The starting design is a helical minibinder of 91 residues, set against a two-component system response regulator from Burkholderiales.

Target: MRTLFVEDNAELREQIGELLAEEGLAVVDCDCAEDALRLYTTQRFDLVITDVSLPQMSGIDLARAILRAQPGAWVVFLSGYALGENLSSFGPHVRALLKPFELEQLQALVEAVRASCSLRA

Starting design: MNRKEMLESLKNVYESYPEEEQKELKELLEKKAKEKGLPELTEENFFEIMYEILSLDKEFREKFKSAYKTLKEAEVERIKELKKERREKRQ

The binder's fifth helix lays I79 and L82 on a hydrophobic patch around target L19 and F101, while its R78, K80, K83, R86 and K89 form salt bridges with surrounding target glutamates. The first and third helices meet the target loops carrying G80, Y81, K99 and P100. All structures and binding effects here are computed predictions, not laboratory measurements. Each variant is made from the best design so far, called the reference.

## Variant 1

If the binder takes on Y to E at position 51, R to H at 86 and K to H at 89, its predicted engagement is impaired. The old residues touch target G80 and K99 and pair with target E23 and E104. The variant has no reliable placement, and no single replacement can be blamed.

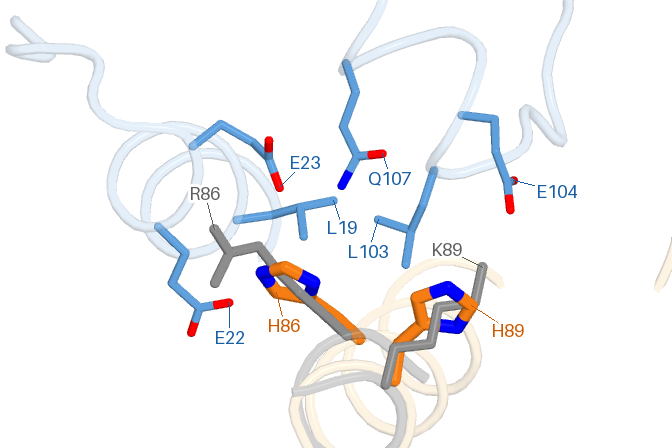
R to H at position 86 and K to H at 89 near target E23 and E104, with old side chains gray, new ones orange and target residues blue. Throughout, dashed lines are the polar contacts of just the one model drawn; the text counts only contacts that most of the models share.

## Variant 2

Versus the reference, L to Y at position 82 is predicted to bind worse. Leucine nestles among target L19, F101, E102 and L103. A bulky, polar-tipped ring may not fit there, though the variant's pose is too uncertain to tell.

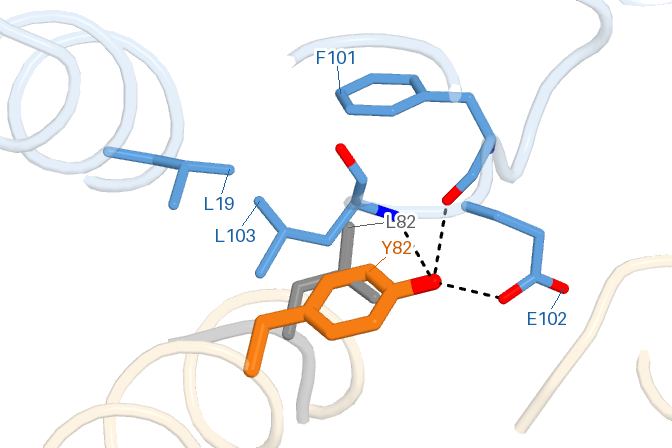
L to Y at position 82, beside target L19, F101 and L103.

## Variant 3

It seems that K to M at position 80 is inconsequential for modelled binding. Methionine still touches target Q15 but gives up the salt bridge to E11, suggesting that this pairing is dispensable. The reference stays.

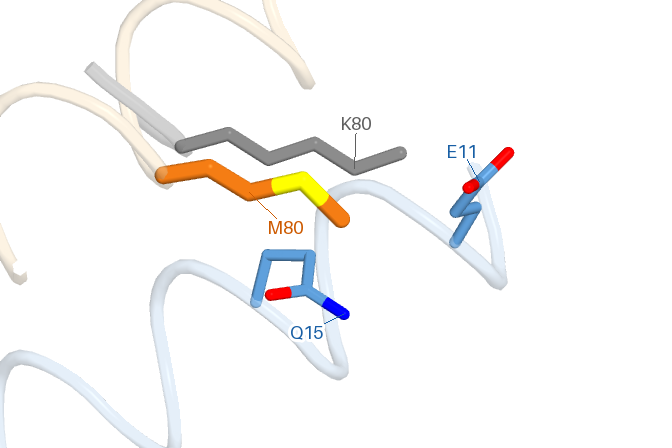
K to M at position 80, with target E11 and Q15.

## Variant 4

With S to E at position 55, engagement is expected to be enhanced. Serine, on the third helix, only grazes target S53. Glutamate hydrogen-bonds to the backbone of target G80 and forms a salt bridge with K99, which apparently outweighs having the target's acidic D51 nearby. Binder L56 now meets target Y81, while binder L38, E48 and I49 leave it. This variant becomes the reference.

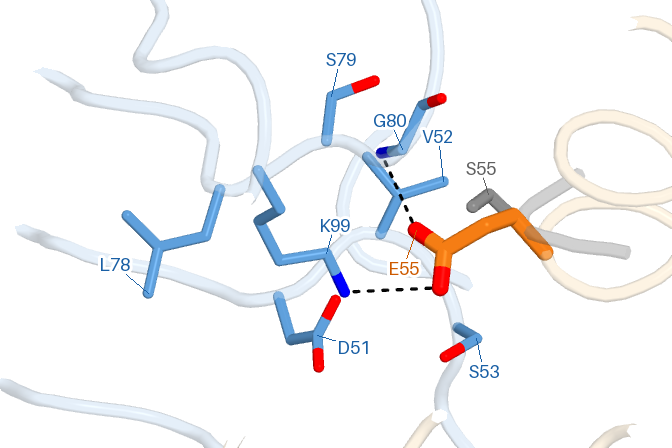
S to E at position 55, among target D51, S53, G80 and K99.

## Variant 5

Compared with the reference, E to Q at position 8 is predicted to bind about equally well. Neither residue at this first-helix site keeps contact with the target, and the replacement is not retained.

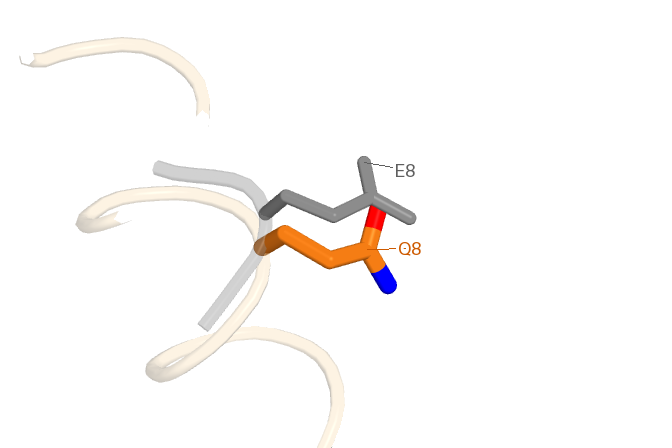
E to Q at position 8, with no target residue near enough to draw.

## Variant 6

Placed in the reference, I to L at position 79 seems unfavorable to computed binding. Leucine keeps target Q15, I16 and F101 but loses L19, as does binder L82. Binder R78 also loses a hydrogen bond to the target F101 backbone. Since leucine and isoleucine are the same size, branching probably matters.

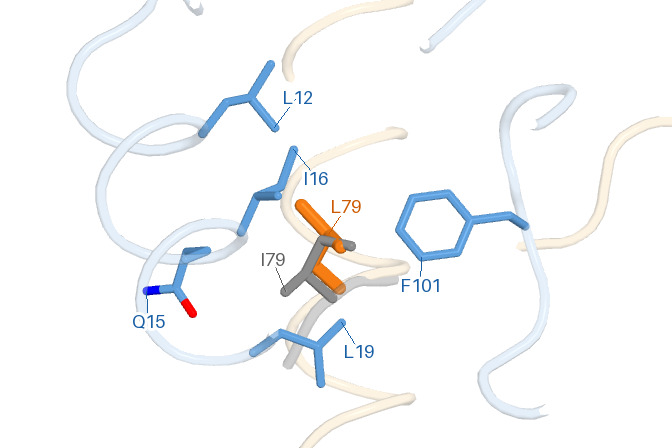
I to L at position 79, against target Q15, I16, L19 and F101.

## Variant 7

If the binder adopts R to F at position 3, E to K at 75 and E to Y at 85, modelled engagement suffers. F3 cannot make arginine's hydrogen bonds to the target backbone at G80 and K99, and K75 turns a salt bridge with target K99 into a meeting of like charges. Either loss could outweigh the new contacts of Y85 with target L103 and E104.

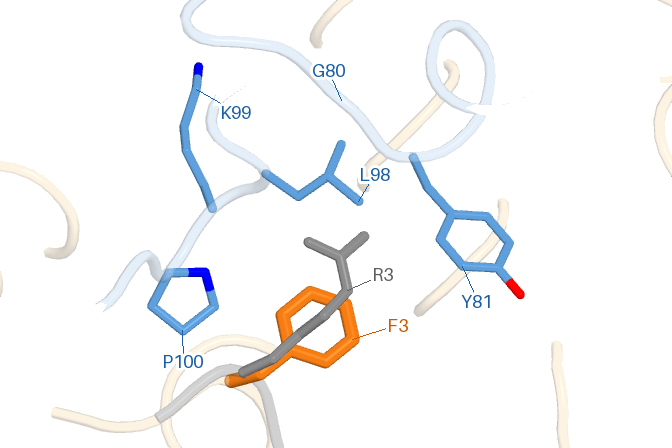
R to F at position 3, near target G80, K99 and P100.

## Variant 8

Versus the reference, K to Y at position 72 is predicted to bind far worse. In the reference, this fifth-helix lysine forms salt bridges with target E7 and D51, whereas tyrosine keeps only the packing on target N9. That acidic site appears to need a positive partner.

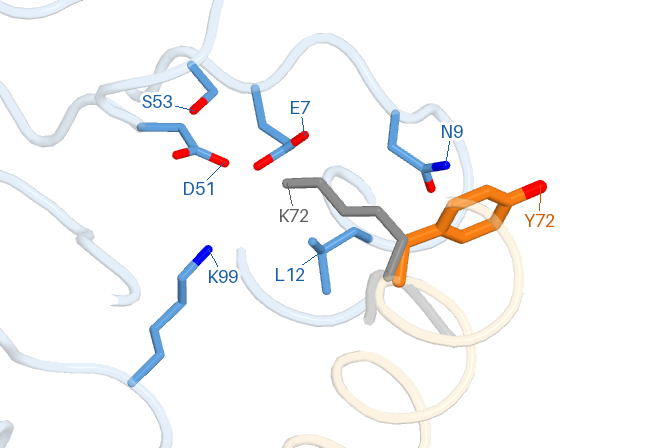
K to Y at position 72, facing target E7, N9 and D51.

## Variant 9

It appears that K to I at position 58 matters little for predicted binding. Both residues, on the fourth helix, merely brush the target loop around P55. Binder K83 loses some contact with target Q15 and E18 at no evident cost. The reference is unchanged.

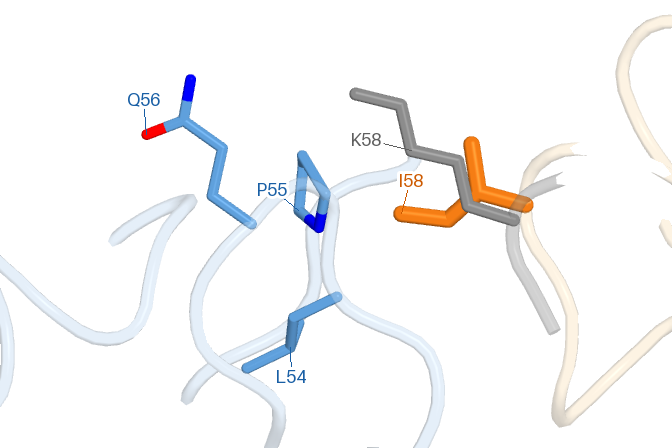
K to I at position 58, by target L54, P55 and Q56.

## Variant 10

With I to M at position 79, engagement is expected to weaken. Like leucine, methionine holds target Q15, I16 and F101 but misses L19. Hydrophobicity alone seems insufficient without isoleucine's shape.

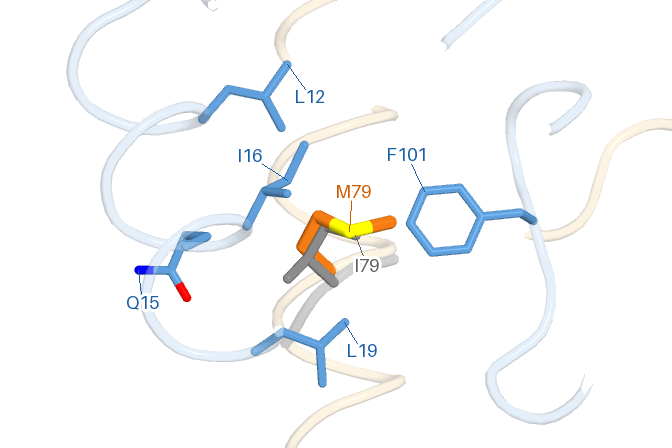
I to M at position 79, with target Q15, I16, L19 and F101.

## Variant 11

Against the reference, L to A at position 56 is computed to bind far worse. Alanine no longer reaches target Y81, the binder shifts, and its R3 loses hold of target G80, K99 and P100. Contacts gained elsewhere do not compensate, suggesting that leucine against the aromatic ring helps seat the binder.

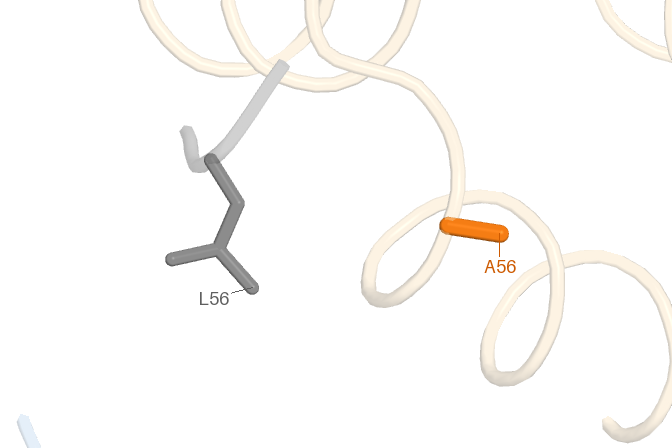
L to A at position 56, with the old binder overlaid on the new pose and no target residue close enough to draw.

## Variant 12

Together, M to R at position 6, Y to H at 51 and E to T at 75 seem highly unfavorable to predicted binding. The old residues contact target P100, G80, L12 and K99. Losing the salt bridge from binder E75 may contribute, but no dependable pose emerges and the effects cannot be separated.

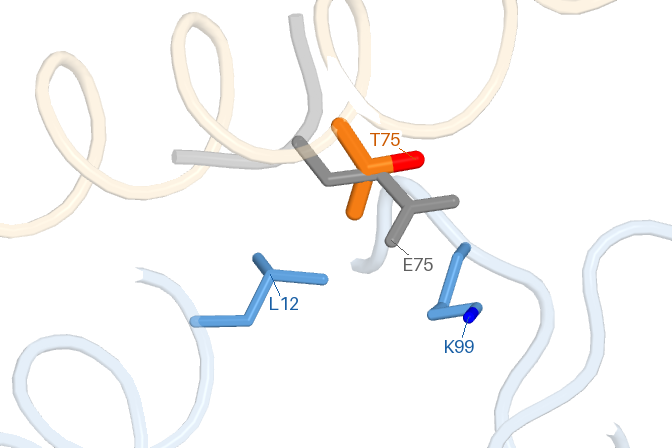
E to T at position 75, near target L12 and K99.

## Variant 13

If the binder takes on Y to W at position 51, its predicted engagement is greatly enhanced. The reference's tyrosine rests on target G80, while tryptophan covers K99 as well. Glycine leaves the backbone exposed and lysine offers a long hydrocarbon stem, a surface that plausibly suits the broader ring. This variant becomes the reference.

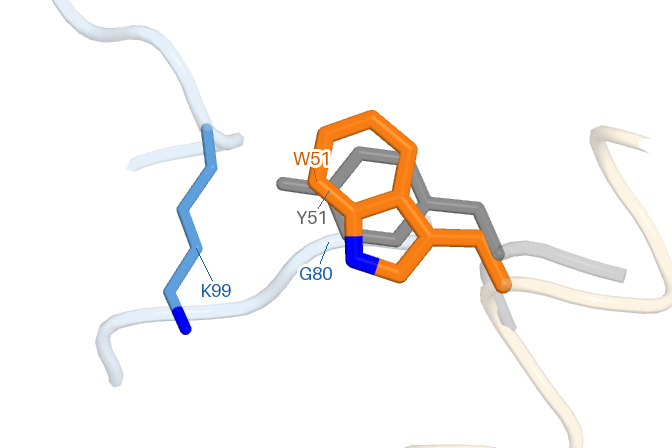
Y to W at position 51, over target G80 and K99.

## Variant 14

Versus the reference, K to E at position 83 is expected to bind about as well. The hydrogen bonds to target Q15 and the salt bridge to E18 vanish, while contact with target L19 persists. Those polar contacts apparently add little. The reference keeps lysine.

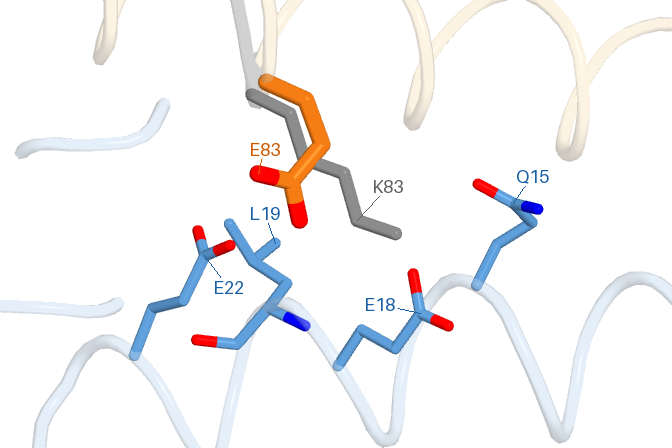
K to E at position 83, alongside target Q15, E18, L19 and E22.

## Variant 15

It seems that E to N at position 55 is strongly unfavorable to modelled binding. Asparagine touches target S53, G80 and Y81 but lacks the K99 salt bridge and the G80 backbone hydrogen bond. As serine also trails glutamate, charge and reach probably count here.

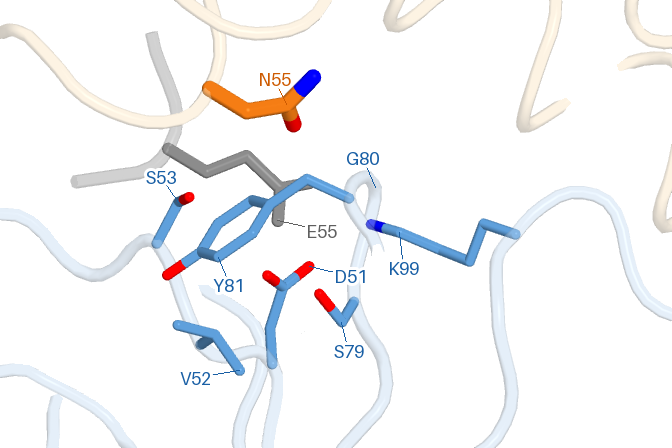
E to N at position 55, among target S53, G80, Y81 and K99.

## Variant 16

With N to S at position 2, M to F at 6 and E to N at 52, engagement is predicted to improve. Each keeps its partner: S2 skims target P100, F6 lies against it, and N52 touches target Y81. Binder L38 and L82 gain contact with target Y81 and E102, respectively. Aromatic rings often stack well on proline, but the contacts do not reveal which replacement helps. All are kept.

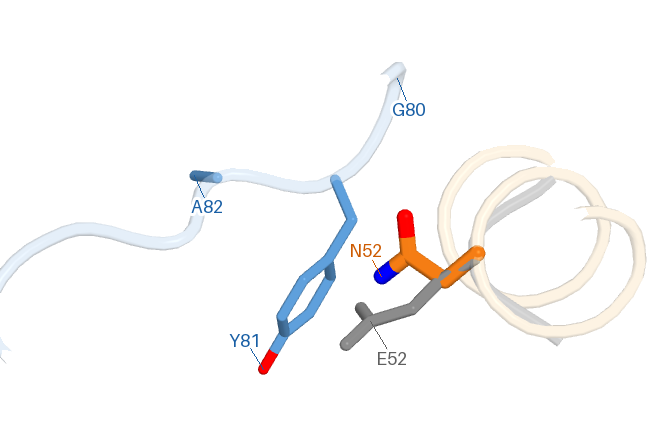
E to N at position 52, beside target G80, Y81 and A82.

## The resulting design

The best design is variant 16, which carries S2, F6, W51, N52 and E55. It has a confidently modelled interface and is predicted to bind far better than the start.

Final design: MSRKEFLESLKNVYESYPEEEQKELKELLEKKAKEKGLPELTEENFFEIMWNILELDKEFREKFKSAYKTLKEAEVERIKELKKERREKRQ

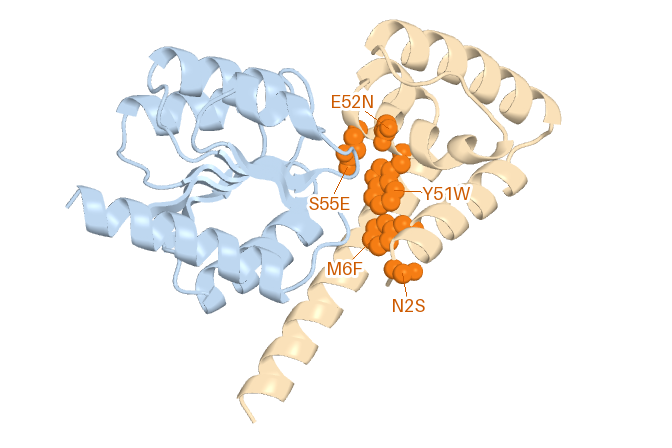
The final complex, with the target pale blue, the binder pale orange and side chains that differ from the start as orange spheres.

Against the target's loops, the predictions favor a binder with a broad aromatic at position 51, glutamate at 55 to pair with target K99, and leucine at 56. Along the fifth helix, they favor lysine at 72 for target E7 and D51, and isoleucine at 79 and leucine at 82 for the hydrophobic patch. Binder R3, F6, E75, R86 and K89 look useful, though the evidence comes only from combined replacements. Positions 8, 58, 80 and 83 tolerate the replacements tried. The predictions argue against removing the charge at 55 or 72, shrinking 56, reshaping 79 or putting a bulky polar ring at 82.